The most distinctive residue at this site on basic phospholipase A2 10 is an aspartate, the lone acid among basic, polar and hydrophobic neighbours. The binder is an antibody Fv, numbered sequentially along VH and VL. All structures and outcomes here come from computation, and none reflects a measured affinity.

Target sequence: SLLQFNKMIKFETRKSGVPFYAAYGCYCGWGGRRPKDPTDRCCFVHDCCYGKLTKCNTKWDIYSYSLKSGYITCGKGTWCKEQICECDRVAAECLRRSLNTYKNEYMFYPDSRCRGPPEYTC

Starting Fv: VH: QVQLVQSGAEVKKPGASVKVSCKASGYTFTDYFINWMRQAPGQGLEWMGWIIPQDGMTTYADKFQGRVTFTLDTSISTAYMELSRLRSDDTAVYYCAREVDPFGVVLAYWGQGTLVTVSS VL: DVVMTQSPLSLPVTLGQPASISCRSSQSLLLKKFGNLLHWYLQKPGQSPQLLIYLVIIRASGVPDRFSGSGSGTDFTLKISRVEAEDVGVYYCMQSVNGRGTFGQGTKLEIK

Computed backbone of the complex, before any changes:
Amino acid sequence: SLLQFNKMIKFETRKSGVPFYAAYGCYCGWGGRRPKDPTDRCCFVHDCCYGKLTKCNTKWDIYSYSLKSGYITCGKGTWCKEQICECDRVAAECLRRSLNTYKNEYMFYPDSRCRGPPEYTC
Amino acid sequence: QVQLVQSGAEVKKPGASVKVSCKASGYTFTDYFINWMRQAPGQGLEWMGWIIPQDGMTTYADKFQGRVTFTLDTSISTAYMELSRLRSDDTAVYYCAREVDPFGVVLAYWGQGTLVTVSS
Amino acid sequence: DVVMTQSPLSLPVTLGQPASISCRSSQSLLLKKFGNLLHWYLQKPGQSPQLLIYLVIIRASGVPDRFSGSGSGTDFTLKISRVEAEDVGVYYCMQSVNGRGTFGQGTKLEIK
Repeated sequence: SLLQFNKMIKFETRKSGVPFYAAYGCYCGWGGRRPKDPTDRCCFVHDCCYGKLTKCNTKWDIYSYSLKSGYITCGKGTWCKEQICECDRVAAECLRRSLNTYKNEYMFYPDSRCRGPPEYTC
Repeated sequence: QVQLVQSGAEVKKPGASVKVSCKASGYTFTDYFINWMRQAPGQGLEWMGWIIPQDGMTTYADKFQGRVTFTLDTSISTAYMELSRLRSDDTAVYYCAREVDPFGVVLAYWGQGTLVTVSS
Repeated sequence: DVVMTQSPLSLPVTLGQPASISCRSSQSLLLKKFGNLLHWYLQKPGQSPQLLIYLVIIRASGVPDRFSGSGSGTDFTLKISRVEAEDVGVYYCMQSVNGRGTFGQGTKLEIK
């Protein structure tokens, strides 16, 4: 679920998803056009990952996972739960690896600068 | 158990400053945002801004920009809100609150409030 | 700035009857990855505010299931299926979509 994803983000990055990522760049908040940087690209890839799960309730389905020192582990469950968890885990780890280029100026990025047709496909 | 305990009521004259403290306990102080709100008598809630104890980053509501300052003393797990150039319409109860983990501006734990009265 | 408008501002209700409070925002609160950043608070008489519901639908710890939220985008509703005496107070919606908070004006719920 969104709650679990936000916990993973904070576990990996020490930044809460809101406000640090919720409106970051183009893809972390509103979506559209192209990713601004590596952090925004993590969010784009996460969108693509959810997009493959058309039969799943990606927003609210509750999966099994654990947090360990330095690691997120997805647990057993339905196919949807396991796939959603993997999408979220990979994105959170991606956000961690991208911290060195995180820009505060993108934290509240205007939606108007992201409008237009997507320039990339999954 | 998460607790936020605020300093006592203050009476100030117009033009003065007030500094309200918010002492946190029951959690790791540096892990969570502290938000500040106020409520004038008989009126609604008004968000003033937040501070991130990890690095001291702040955001202030536009109405208070230039008059409000949030600070911290992490050695005693305490946040402070200072409001300067007080006016009579600054009379209000001031609240600190901690975020619901991990959402930043979703406020699960509130202090008891501090009444600040500004009168001539 | 995001403007939050509540209605009604005063809501007298008979015990045991349902109640409904509307909240409208001047812009969409829906973020693709984070949902609708719309939250509800209750301030009981003489108390600090308490979180009731966050992300439109999630009840805070200890909140009874007779409270529910709905809506998306710009229009949101808080419902109480059967009002009890302990529900008296002022209800506030709040947005946090831009990392900055905005409360609605409040709705005072009273037993008539």

In the starting model, VL Lys32 and Lys33 of CDR-L1 form salt bridges with that aspartate, target Asp47, while VL Phe34 settles into a largely hydrophobic pocket. The charges run the other way across the site, where VH Asp31, Glu99 and Asp101 meet a basic patch made of target Lys7, Lys10 and Arg14. Each variant is compared with the baseline, the best design up to that point.

## Variant 1: VH 52 and VL 31

With VH I52V + VL L31Y, predicted binding is far weaker, and the baseline stands. VH Ile52 normally rests against target Phe20, and VL Leu31 against target Ala22 and Trp30. The variant has no reliable pose, so its new contacts are unknown. Valine may fall short of the phenyl ring, or tyrosine may crowd the tryptophan, but the pair cannot be separated.

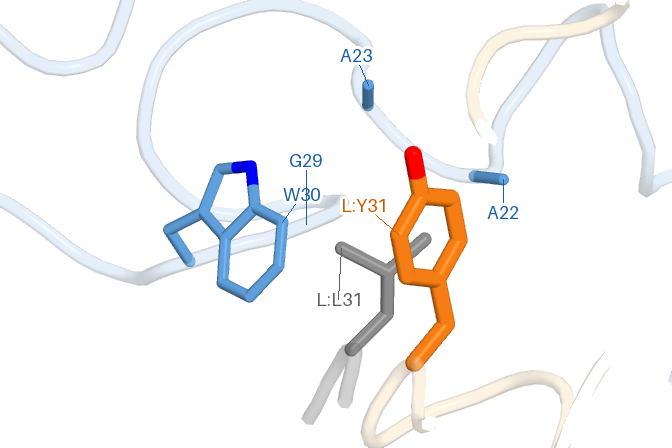
VL L31Y near target Ala22 and Trp30, with the old side chain gray, the new one orange and target residues blue. Throughout, dashed lines are the polar contacts of just the one model drawn; the text follows the consensus of the predictions, so the two can differ.

## Variant 2: VH 32 and VL 99

VH Y32N + VL G99L underperforms badly in silico and is dropped. Both original residues only graze the target, VH Tyr32 at Lys10 and VL Gly99 at Pro19 and Phe108. The altered Fv cannot be placed with confidence. I would suspect the glycine, since a residue with little contact can still occupy a spot with no room for a side chain.

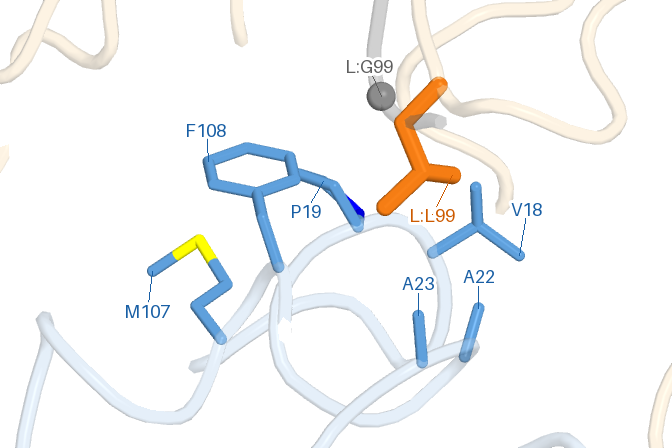
VL G99L with target Val18, Pro19, Met107 and Phe108.

## Variant 3: VH 104 and VL 34

VH G104L + VL F34K is predicted to diminish binding sharply, so neither substitution is kept. In the baseline, VH Gly104 hydrogen-bonds to target Val18, backbone to backbone, and VL Phe34 lies among target Asn6, Ile9, Gly17, Val18, Tyr21 and Ala22. No trustworthy complex emerges for the variant. Burying a lysine in that pocket would probably be costly, and leucine could obstruct the close approach of the backbones; either might suffice.

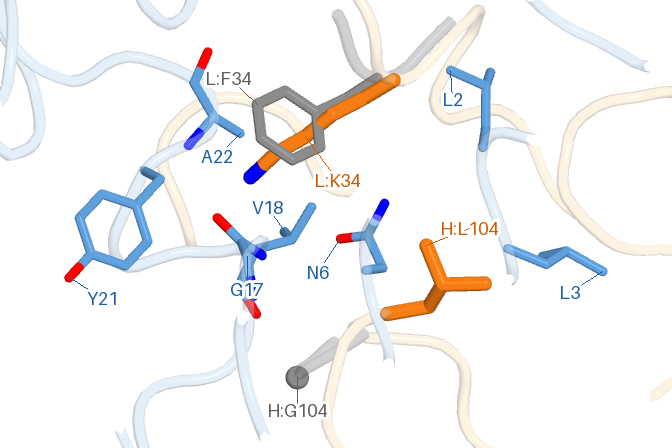
VL F34K + VH G104L laid onto the earlier design's pose, near target Asn6, Val18, Tyr21 and Ala22.

## Variant 4: VH 57 and VL 58

VH M57W + VL I58V leaves predicted binding about the same, and the baseline stays. VH Met57 lies against target Met107, whereas the tryptophan meets target Asn104. VH Asp55 also gains a hydrogen bond to that asparagine, and VH Trp50 reaches target Phe108. VL Val58 retains the isoleucine's contacts with target Leu3 and Trp60. These positions appear to accept other hydrophobic residues without net benefit.

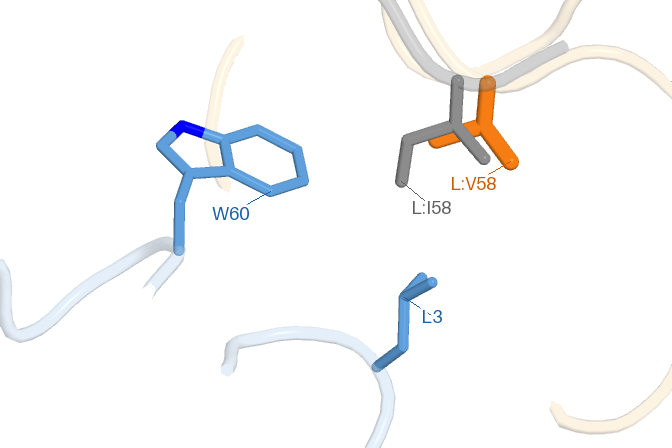
VL I58V beside target Leu3 and Trp60.

## Variant 5: VH 101 and 102

VH D101G + P102G performs about level with the baseline in silico and is not adopted. The salt bridges from VH Asp101 to target Lys7 and Lys10 disappear, as does the proline's packing against those lysines and target Asn6. VL Val97 also leaves target Trp30. In exchange, the backbone of VH Gly102 hydrogen-bonds to target Ser16 and Val18, and VH Phe33 and Phe103 pick up contacts with the same serine. A more flexible CDR-H3 seems to recover roughly what it gives up.

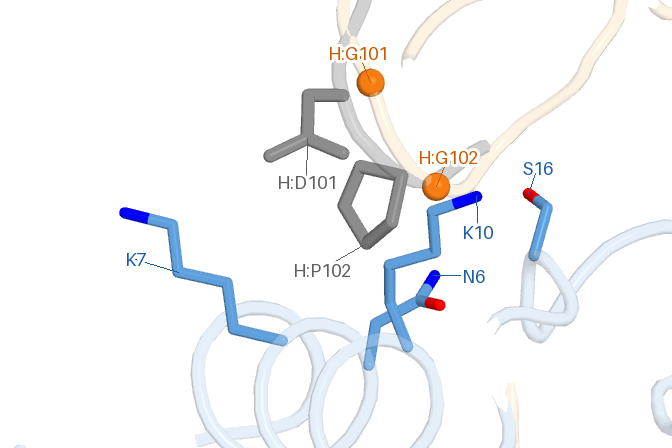
VH D101G + P102G with target Asn6, Lys7, Lys10 and Ser16.

## Variant 6: leucine at VL 99

VL G99L alone is predicted to bind far worse and is discarded. The glycine's glancing contact with target Pro19 and Phe108 gives way to a complex that cannot be modelled reliably. This substitution is therefore enough to account for variant 2, although that does not show VH Y32N to be harmless.

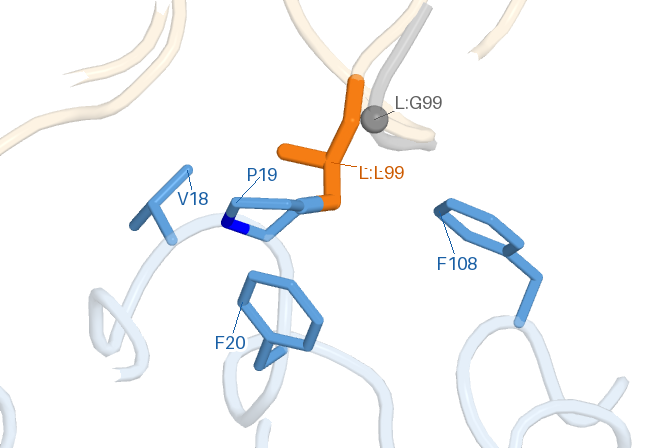
VL G99L near target Val18, Pro19, Phe20 and Phe108.

## Variant 7: aspartate at VL 99

For VL G99D, predicted binding is again much weaker, and glycine stays. There is no dependable pose to show how aspartate would sit beside target Pro19 and Phe108. Since hydrophobic and charged replacements fare alike, the likely requirement is minimal size, or a CDR-L3 backbone conformation that favors glycine.

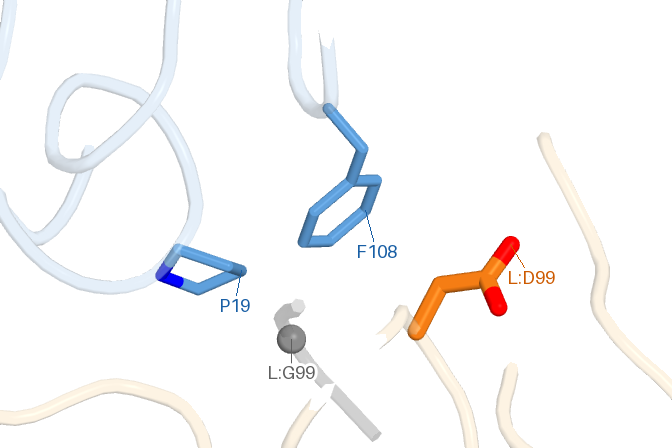
VL G99D beside target Pro19 and Phe108.

## Variant 8: VH 32 and 103

VH Y32S + F103V makes little difference to predicted binding and is not carried forward. Serine loses the tyrosine's faint touch on target Lys10. Where VH Phe103 covers target Leu3, Asn6 and Val18, valine reaches only Val18, and VH Asp101 loses its salt bridge to target Lys7. The contacts do not explain why these losses cost so little, but neither ring appears essential.

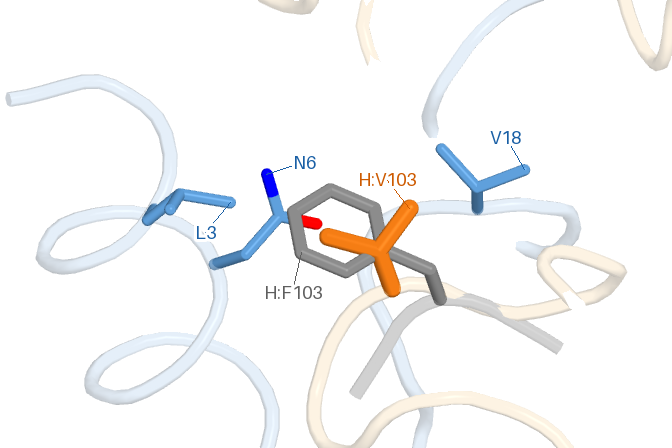
VH F103V with target Leu3, Asn6 and Val18.

## Variant 9: VH 102

VH P102D is predicted to boost binding and becomes the baseline. Proline merely packs against target Asn6, Lys7 and Lys10; aspartate forms a salt bridge with Lys10 and a backbone hydrogen bond to Asn6. Its neighbour VH Asp101 gives up its own salt bridges, so the benefit may lie in how the acid and loop are placed. Farther away, the backbone of VL Lys32 gains a hydrogen bond to target Lys59, and VL Phe34 trades target Tyr21 for Phe5.

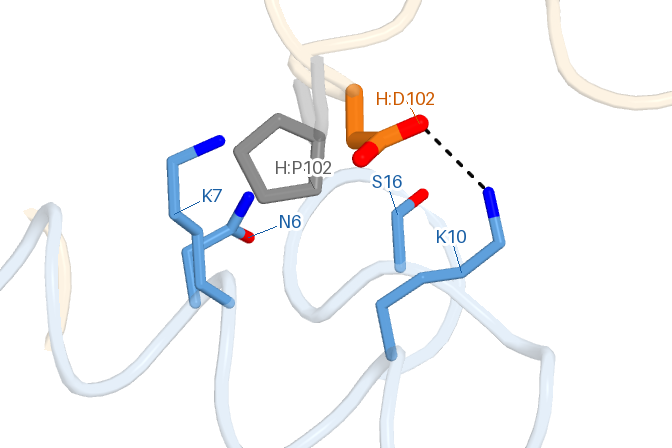
VH P102D near target Asn6, Lys7, Lys10 and Ser16.

## Variant 10: VH 31 and VL 57

With VH D31E + VL I57K, predicted binding is essentially unchanged, and the baseline holds. The glutamate reproduces the aspartate's salt bridge to target Arg14 and backbone hydrogen bond to target Lys10. Lysine lies against target Trp60 as isoleucine does, presumably using its aliphatic stem. The same interactions are being made by different side chains.

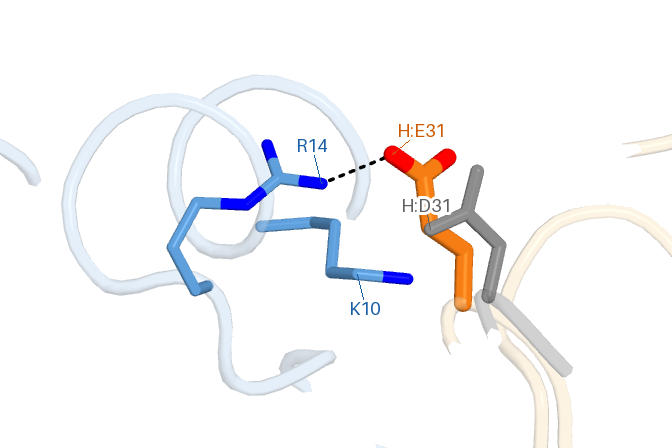
VH D31E beside target Lys10 and Arg14.

## Variant 11: VH 101 and 102 again

VH D101E + D102G outperforms the baseline in silico and replaces it. VH Asp101 only brushes target Asn6, but the longer glutamate forms salt bridges with target Lys7 and Lys10. VH Gly102 surrenders the aspartate's salt bridge, keeps the hydrogen bond to target Asn6 and adds one to the backbone of target Val18. VL Phe34 loses target Phe5. Variant 5 has the same sequence except for glycine at VH 101, which suggests that the glutamate supplies the advantage over that design.

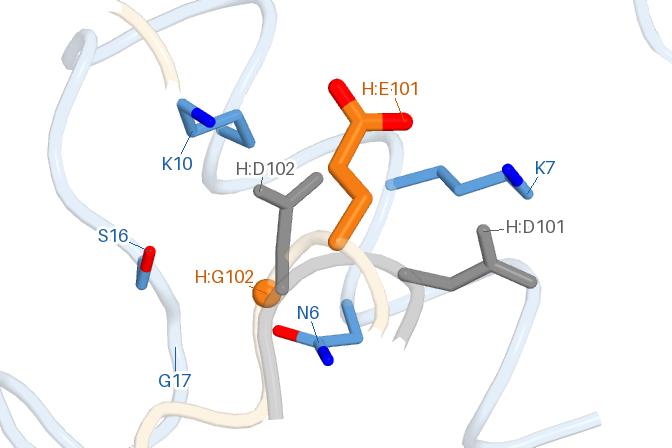
VH D101E + D102G with target Asn6, Lys7, Lys10 and Ser16.

## Variant 12: VH 32, 102 and 103

VH Y32H + G102D + F103L gives stronger predicted binding, and all three substitutions are kept. VH Asp102 loses the glycine's bond to target Val18, but pairs with target Lys7 and Lys10 while its backbone hydrogen-bonds to target Asn6 and Ser16. The backbone of VH Glu101 now bonds to that asparagine too.

VH Leu103 keeps target Leu3 and Val18 while releasing Asn6. VL Leu55 gains target Leu3, VL Phe34 regains target Phe5, and VL Val97 leaves target Trp30. Neither tyrosine nor histidine at VH 32 makes a steady contact. Adjacent acids facing the lysines are a plausible explanation, though no substitution is isolated here.

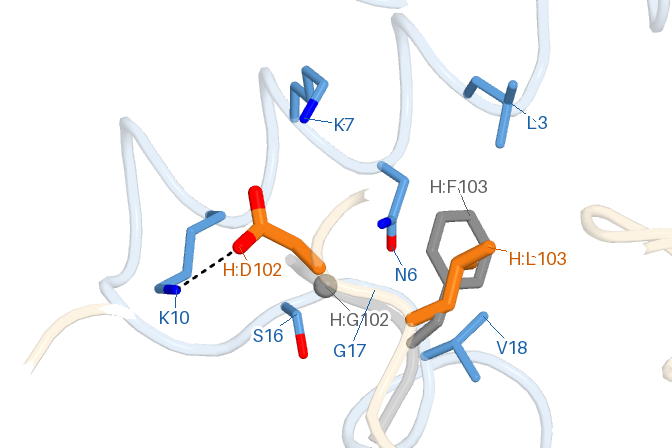
VH G102D + F103L among target Leu3, Asn6, Lys7, Lys10, Ser16 and Val18.

## Variant 13: VH 33

VH F33V is predicted to bind worse, so phenylalanine remains. Its ring rests on target Pro19 and Phe20, whereas valine makes no lasting contact. The shorter side chain probably cannot reach this hydrophobic stretch of loop, and the return of VL Val97 to target Trp30 does not compensate.

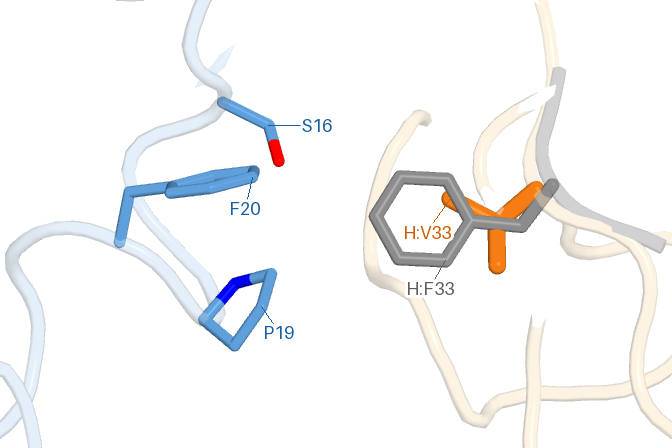
VH F33V near target Ser16, Pro19 and Phe20.

## Variant 14: VL 28 and 31

VL S28L + L31T outperforms in silico and becomes the baseline. Curiously, both positions lose contact. VL Leu28 lacks the serine's slight touch on target Trp30, and VL Thr31 only skims target Ala22 and Trp30, where leucine packs. Their neighbours gain instead: VL Leu30 meets target Trp30, and VL Lys32 lies against target Gly29 and Trp30. A smaller residue at VL 31 may let the loop settle closer. That would fit the result with tyrosine in variant 1, but neither variant tests the position alone.

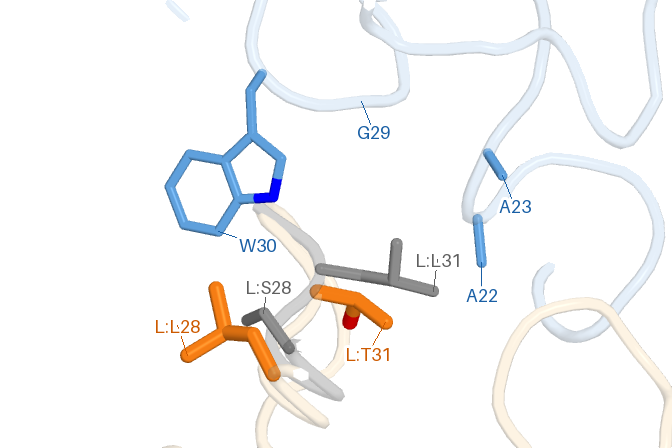
VL S28L + L31T with target Ala22, Ala23, Gly29 and Trp30.

## The resulting design

Variant 14 is the overall best, with far stronger predicted binding than the start. It carries VH Y32H + D101E + P102D + F103L and VL S28L + L31T.

Final Fv: VH: QVQLVQSGAEVKKPGASVKVSCKASGYTFTDHFINWMRQAPGQGLEWMGWIIPQDGMTTYADKFQGRVTFTLDTSISTAYMELSRLRSDDTAVYYCAREVEDLGVVLAYWGQGTLVTVSS VL: DVVMTQSPLSLPVTLGQPASISCRSSQLLLTKKFGNLLHWYLQKPGQSPQLLIYLVIIRASGVPDRFSGSGSGTDFTLKISRVEAEDVGVYYCMQSVNGRGTFGQGTKLEIK

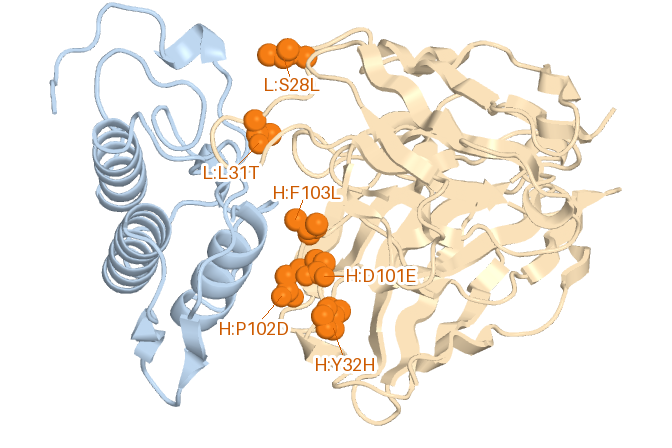
The whole final complex, with the target pale blue, the binder pale orange and side chains that differ from the start as orange spheres.

## What the target wants

The predictions favor complementary charges on both sides of a hydrophobic centre. Glutamate at VH 101 and aspartate at VH 102 engage the target helix bearing Lys7 and Lys10, while either acid at VH 31 serves target Arg14. VL Lys32 and Lys33 pair with target Asp47 in both the starting and final models, although no substitution tests them.

For packing, the models favor phenylalanine at VH 33 over target Pro19 and Phe20, and retain VL Phe34 in the pocket around target Ile9 and Val18. VH 103 accepts several hydrophobic side chains. Near target Trp30, the preferred loop has a small residue at VL 31, with VL Leu30 and Lys32 making the contact.

The clearest things to avoid are replacing VL Gly99 and shortening VH Phe33. On the less certain evidence of paired substitutions, the predictions also disfavor a charge at VL 34 and added bulk at VH 104 or VL 31.